The target is the small subunit of a bacterial diol dehydratase.

Target sequence: MLRLGGRDQIELNFSRAAEMTKVSDKRLLEMYNALRPYRSSKQELLDIASELDGLGAPICANFVREAAENYERRKKLKGDN

Starting nanobody, numbered sequentially along the chain: QVQLVESGGGLVQAGDSLTLSCAASGRLSDIIYMGWFRQHPGKEREFVASISATGRVIYYADSVKGRFTISRDDVKNMVYLQMNSLKPEDTAVYYCAAKEGWLGAREAEEYDYWGQGTQVTVSS

This is the structural model for those sequences.
Amino acid sequence: MLRLGGRDQIELNFSRAAEMTKVSDKRLLEMYNALRPYRSSKQELLDIASELDGLGAPICANFVREAAENYERRKKLKGDN
Amino acid sequence: QVQLVESGGGLVQAGDSLTLSCAASGRLSDIIYMGWFRQHPGKEREFVASISATGRVIYYADSVKGRFTISRDDVKNMVYLQMNSLKPEDTAVYYCAAKEGWLGAREAEEYDYWGQGTQVTVSS
């Protein structure tokens, strides 16, 4: 099976966009606000991810989990500034 | 755009159990958390419990952990607070509340919609 690496990323990006139609515009806006640096604790981000799984948005949930780990490593969680 | 109506309050004796109900109606698709707060005479509202829209995330105040259970029924659009082992210090007006934002699930000032409250009185 032959695949281009860029094709796999393009398909993942389309799937994430499709997931975003399952979440209301207000929920998405508040998610972006919670994802600003220094805005959320790690547990708050993990809780958002868990709720996104329950809403049928697992790709978005994993994006938020990655942000939680990244912000912890880079000292960008609530209270780190 | 969201209406909340509490029921189930009353007078009980210490050690009894009581279930509060909150019926939600209106535009519920934007709600992230629903919760219960209570207000003792002369005090500000205090957090009791909250539950996320899917039920996957739940918080309790330390003073009620192990005694109170929050739950929801998505078919009926109901949120419940099961209160066991009630104490006189649980006497308060209990409010159902709902919020659209992801953060501040324990903070009364972050909640957008409120019911009118139901009185719970626990006699010793």
């Amino acid at each position: 099976m032959l695949r281009l690496g860029g094709r796999d990323q393009i398909e993942l990006n389309f799937s994430r966009a499709a997931e975003m139609t399952k979440v209301s515009d207000k929920r998405l806006l508040e998610m972006y606000n919670a994802l600003r640096p220094y805005r959320s604790s790690k547990q708050e981000l993990l809780d958002i991810a868990s709720e996104l799984d329950g809403l049928g948005a697992p790709i978005c949930a994993n994006f938020v989990r990655e942000a939680a780990e990244n912000y912890e490593r880079r000292k960008k969680l609530k209270g780190d500034n | 755009q969201v209406q909340l109506v509490e029921s189930g309050g009353g007078l009980v004796q210490a050690g009894d159990s009581l279930t509060l109900s909150c019926a939600a109606s209106g535009r519920l698709s934007d709600i992230i958390y629903m919760g219960w707060f209570r207000q003792h005479p002369g005090k500000e509202r205090e957090f009791v419990a909250s539950i996320s829209a899917t039920g996957r995330v739940i918080y309790y105040a330390d003073s009620v952990k192990g005694r109170f259970t929050i739950s929801r029924d998505d078919v009926k659009n109901m949120v419940y607070l099961q209160m066991n082992s009630l104490k006189p210090e649980d006497t308060a007006v209990y409010y159902c509340a709902a919020k659209e934002g992801w953060l501040g699930a324990r903070e009364a000032e972050e909640y957008d919609y409120w019911g009118q409250g139901t009185q719970v009185t626990v006699s010793s």

All structures and binding effects here are model predictions, and experiments might show something different.

## Candidate 1

Q: What does I31Q, in the nanobody's CDR1, do to the starting baseline?

A: Predicted binding is greatly reduced. Ile31 makes a backbone hydrogen bond to the target's Arg27, whereas with glutamine no reliable complex emerges. Glutamine has the same backbone groups, so the hydrophobic side chain may help position the loop.

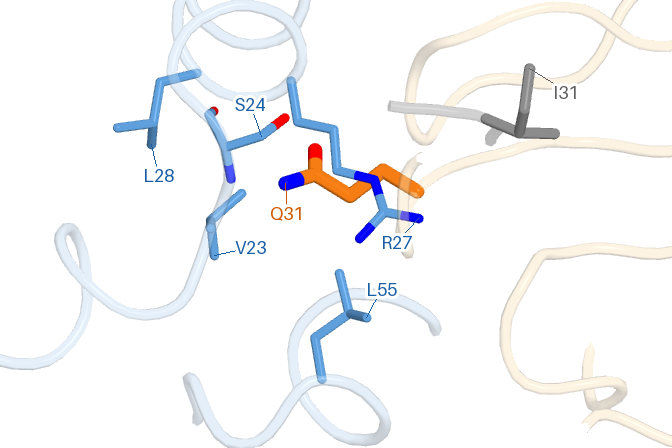
I31Q laid onto the earlier pose near Ser24 and Arg27, with the old side chain gray, the new one orange and target residues blue. Throughout, dashed lines are the polar contacts of just the one model drawn; a bond that most other predictions lack is treated as absent in the text.

## Candidate 2

Q: How does L28Y in CDR1 fare together with W102M in CDR3?

A: The pair is inferior by the score. Leu28 only grazes the target's Arg27, and tyrosine finds no lasting contact. Trp102 lies against the target's Glu30, Met31, Ile48, Glu51 and Leu52; methionine reaches Arg27 and keeps Glu30, Met31 and Ile48, but loses the other two. A flexible chain probably covers this patch less well than a broad ring, though CDR1's contacts also shift and either mutation could be responsible.

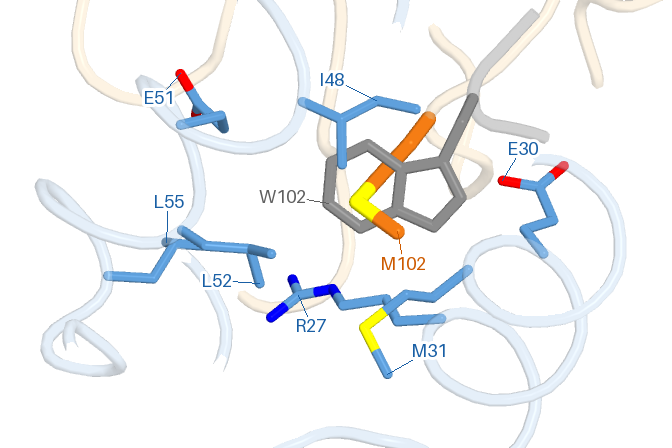
W102M with the target's Arg27, Met31, Ile48 and Leu52.

## Candidate 3

Q: What follows from combining I32A in CDR1 with G101S in CDR3?

A: The predicted effect is strongly positive, and this becomes the baseline. Ile32 rests against the target's Arg27, which alanine merely brushes; position 101 skims the target's Glu30 before and after. The nanobody's Asp30 and Glu100 gain backbone hydrogen bonds to Arg27, and Trp102 gains one to Glu30, while a few other bonds disappear. Less bulk may let the loops settle differently, but neither mutation can be credited alone.

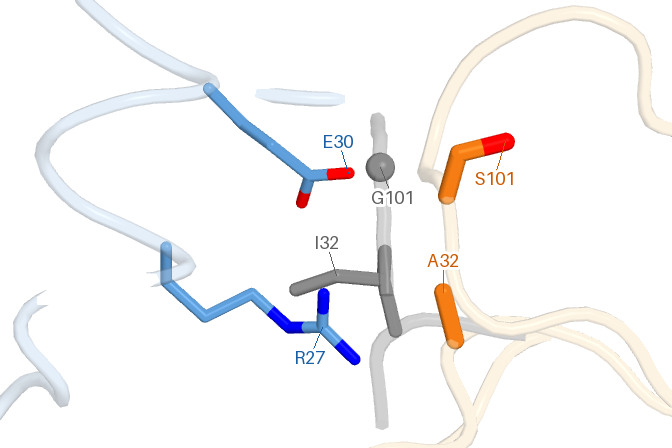
I32A and G101S beside the target's Arg27 and Glu30.

## Candidate 4

Q: What happens when CDR2 takes T54H and R56H?

A: Predicted binding is reduced. His54 retains threonine's hydrogen bonds to the target's Glu51 and its packing on Glu51, Gly54 and Leu55. Arg56 lies against the target's Asp53 and Gly54, while His56 makes only glancing contacts. Two rings may fit awkwardly against this helix, though their effects cannot be separated.

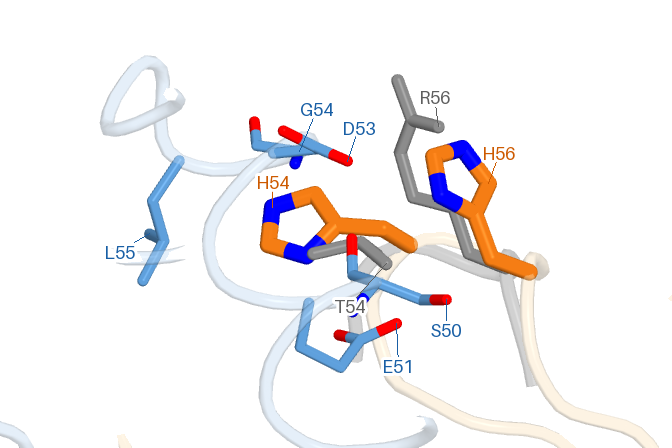
T54H and R56H near the target's Glu51, Asp53 and Gly54.

## Candidate 5

Q: How do the CDR3 mutations E100Q and L103Y compare with the baseline?

A: They are far inferior by the score, and the binding mode becomes uncertain. In the baseline, Glu100 forms a salt bridge with the target's Lys26, and Leu103 sits against the target's Glu44. Glutamine lacks the charge for that bridge and tyrosine adds bulk, so either could be the cause.

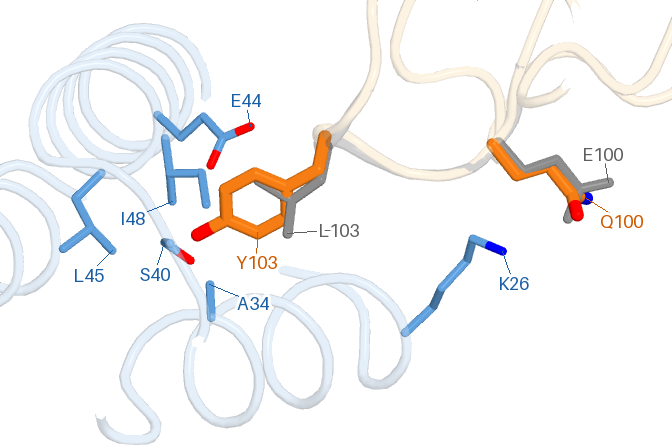
E100Q and L103Y laid onto the earlier pose near the target's Lys26 and Glu44.

## Candidate 6

Q: What if L103Y is paired with T54N in CDR2?

A: This is predicted to be strongly deleterious, with no dependable pose. Besides replacing the leucine beside the target's Glu44, it removes a threonine that both hydrogen-bonds to Glu51 and packs along the target's helix. Tyr103 is a suspect, being shared with the previous candidate, but Asn54 may also contribute.

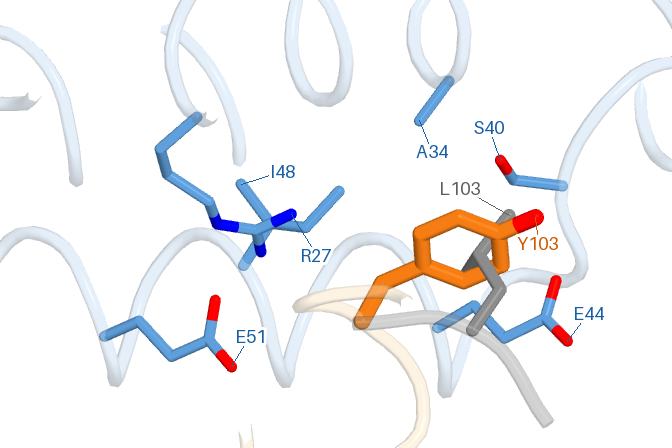
L103Y with the target's Ala34, Glu44 and Ile48.

## Candidate 7

Q: What is the effect of A32I in CDR1 plus E107R in CDR3?

A: Predicted binding is sharply reduced, and the complex cannot be placed with confidence. Ala32 scarcely meets the target's Arg27, and Glu107 has no stable target contact. Isoleucine docks in the starting design, so its return is not an obvious full explanation; the charge reversal may matter indirectly.

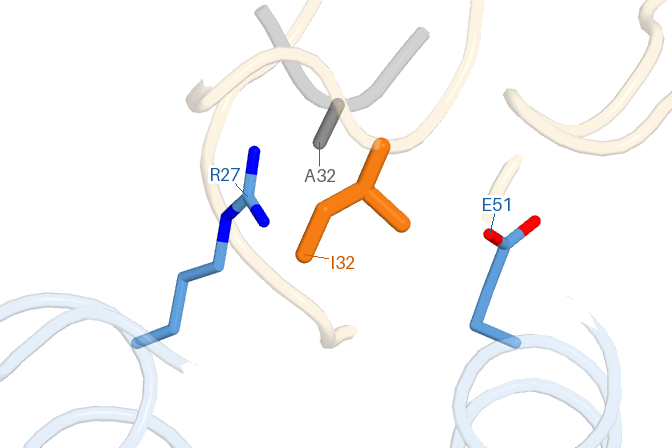
A32I near the target's Arg27 and Glu51.

## Candidate 8

Q: How does R56A in CDR2 perform alone?

A: It is predicted to be beneficial and joins the baseline. Arginine's packing on the target's Asp53 and Gly54 gives way to alanine's on Ser50. The nanobody's Ala53 regains a backbone hydrogen bond to Glu51 and Tyr59 packs against Asp47, although Ser52 loses its packing on Glu51. The short side chain plausibly lets CDR2 sit more snugly on the helix.

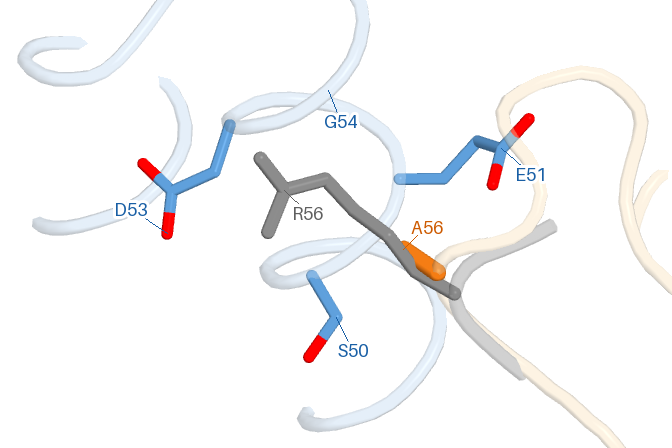
R56A alongside the target's Ser50, Asp53 and Gly54.

## Candidate 9

Q: What does L103W do in CDR3?

A: The predicted effect is strongly negative. Leucine's contact with the target's Glu44 is replaced by tryptophan's with Glu30 and Ala34. The ring may be too large for leucine's place, which would also fit both tyrosine results.

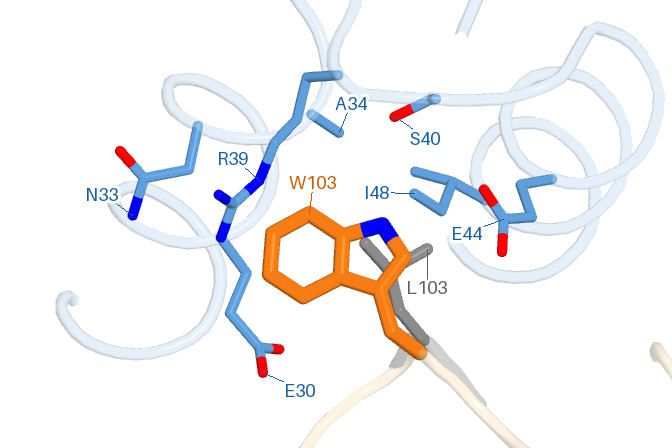
L103W among the target's Glu30, Ala34 and Glu44.

## Candidate 10

Q: How do A53N and Y59L fare together in CDR2?

A: The pair is far inferior by the score and yields no trustworthy pose. Ala53 bonds through its backbone to the target's Glu51, while Tyr59 hydrogen-bonds to and packs on Asp47. Leucine's side chain cannot supply that bond, and asparagine may crowd the loop; the share of each is unknown.

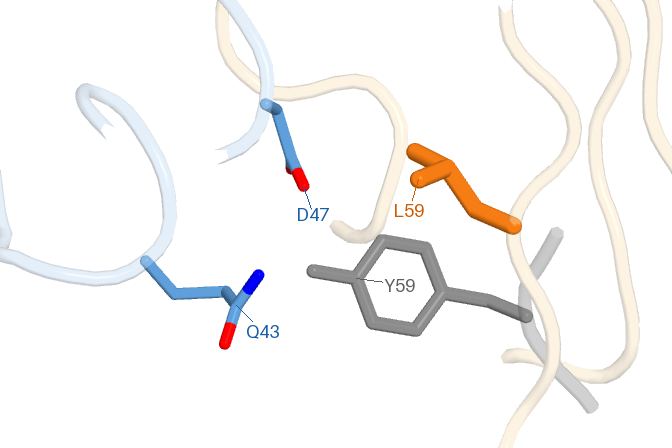
Y59L near the target's Gln43 and Asp47.

## Candidate 11

Q: What comes of Y33Q in CDR1?

A: Predicted binding is greatly reduced. Tyr33 has only a faint contact with the target's Asp47, and glutamine keeps none, while the nanobody's Leu103 gains packing on Ile48. These contacts do not explain so large a loss. The ring may support the neighbouring loops.

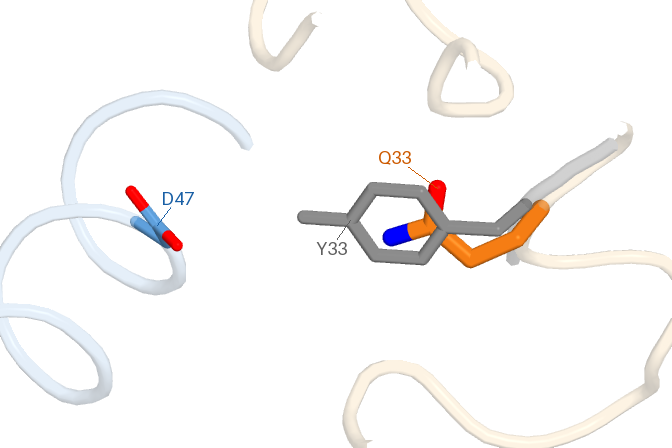
Y33Q with the target's Asp47.

## Candidate 12

Q: How does L103S in CDR3 affect the design?

A: It is predicted to be neutral, so the baseline keeps leucine. Serine gives up the packing on the target's Glu44 and forms no lasting replacement. That contact apparently adds little: position 103 seems to tolerate shrinking much better than growing.

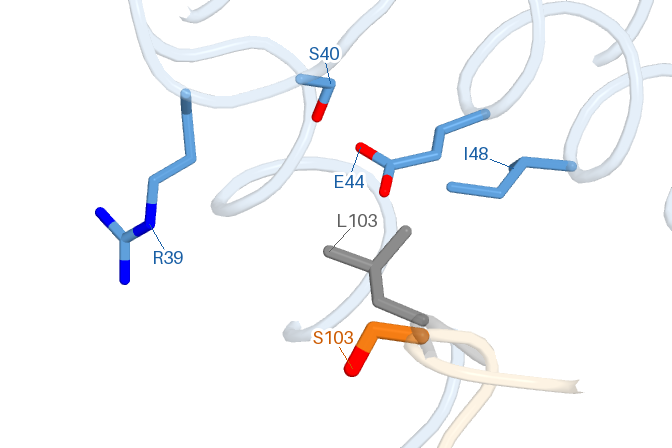
L103S near the target's Glu44 and Ile48.

## Candidate 13

Q: What happens with A53S and A56R in CDR2?

A: The predicted effect is negative. Ser53 lacks alanine's backbone hydrogen bond to the target's Glu51, and Arg56 moves from Ser50 back to Asp53 and Gly54. The nanobody's Thr54 also loses Leu55, though Ser52 and Val57 gain packing on Glu51. This agrees with the earlier preference for Ala56, but serine may play a part.

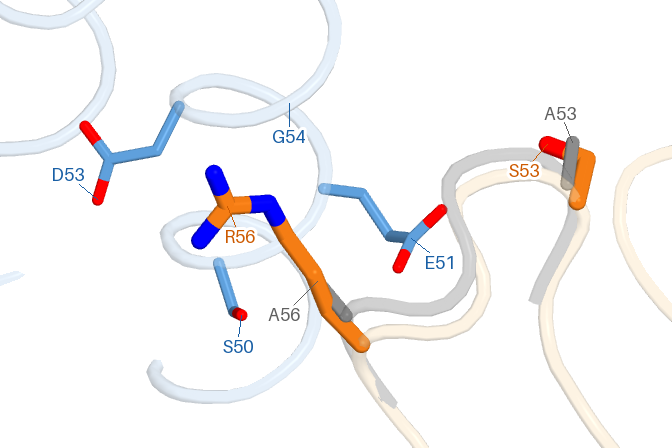
A53S and A56R by the target's Ser50, Glu51 and Asp53.

## Candidate 14

Q: What does T54P do in CDR2?

A: It is predicted to be highly deleterious, leaving no credible pose. Threonine bonds to the target's Glu51 through both backbone and side chain. Proline has neither an amide hydrogen nor a hydroxyl to donate, and it restricts the backbone, which probably disrupts this anchor.

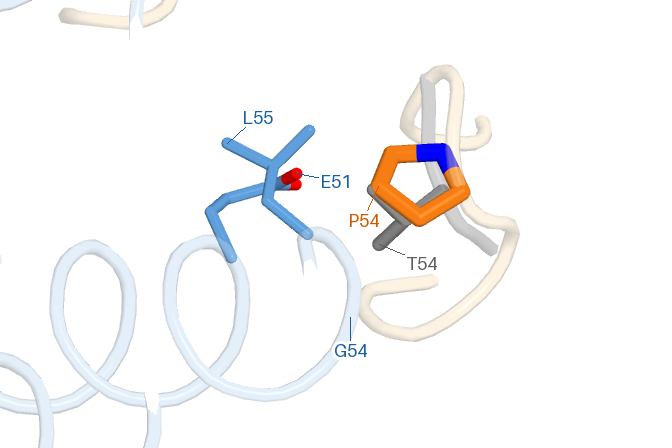
T54P with the target's Glu51, Gly54 and Leu55.

## Candidate 15

Q: How does Y59R in CDR2 compare with the baseline?

A: Predicted binding is essentially unchanged, and tyrosine stays. Its hydrogen bond and packing with the target's Asp47 are exchanged for a salt bridge, and the nanobody's Ser101 gains a hydrogen bond to Glu30. Either side chain seems able to satisfy the carboxylate.

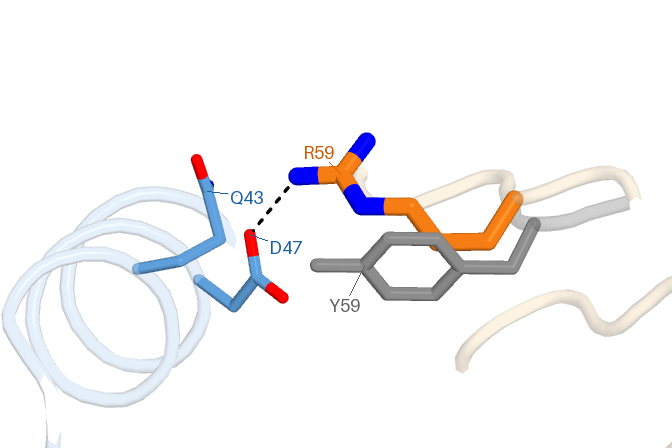
Y59R beside the target's Gln43 and Asp47.

## Candidate 16

Q: What results from A56Q with V57A in CDR2?

A: This candidate is far inferior by the score. Position 56 still meets the target's Ser50, and position 57 still meets Asp47. However, Ala53 loses its bond to Glu51, Thr54 its packing on Leu55 and Tyr59 its packing on Asp47, while Ser52 gains packing on Glu51. Either mutation may unseat the loop.

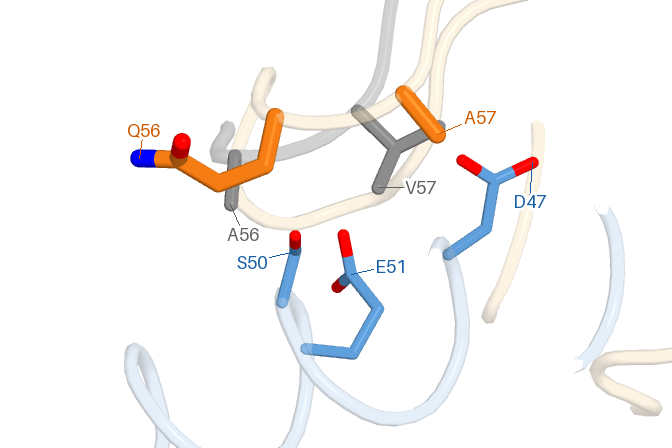
A56Q and V57A near the target's Asp47, Ser50 and Glu51.

## What the predictions favor

The best design is candidate 8, carrying I32A, R56A and G101S. It is far superior to the start by the score, with a confidently modelled interface.

Final sequence: QVQLVESGGGLVQAGDSLTLSCAASGRLSDIAYMGWFRQHPGKEREFVASISATGAVIYYADSVKGRFTISRDDVKNMVYLQMNSLKPEDTAVYYCAAKESWLGAREAEEYDYWGQGTQVTVSS

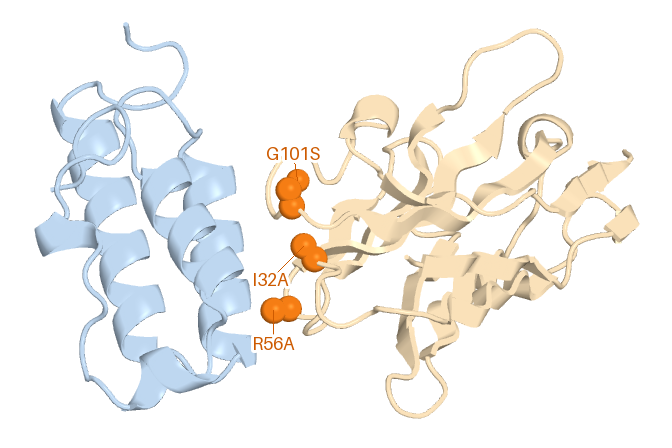
The final complex, with the target pale blue, the nanobody pale orange and mutated side chains as orange spheres.

The predictions favor a binder that meets this mostly helical surface in three ways. CDR2 offers hydrogen bonds to the target's Glu51 from Ser52, Ala53 and Thr54, and serves Asp47 with tyrosine or arginine at 59. In CDR3, a broad aromatic at 102 covers the target's Met31, Ile48 and Leu52. The acidic Glu100 pairs with the target's Lys26 and, like the nanobody's Asp30, makes a backbone bond to Arg27. The evidence for Glu100 and Trp102 rests on contacts and paired mutations.

Elsewhere on the nanobody, the predictions favor alanine at 56, the combination of Ala32 and Ser101, and retaining Ile31 and Tyr33. They disfavor proline at 54, large aromatics at 103 and longer side chains at 56.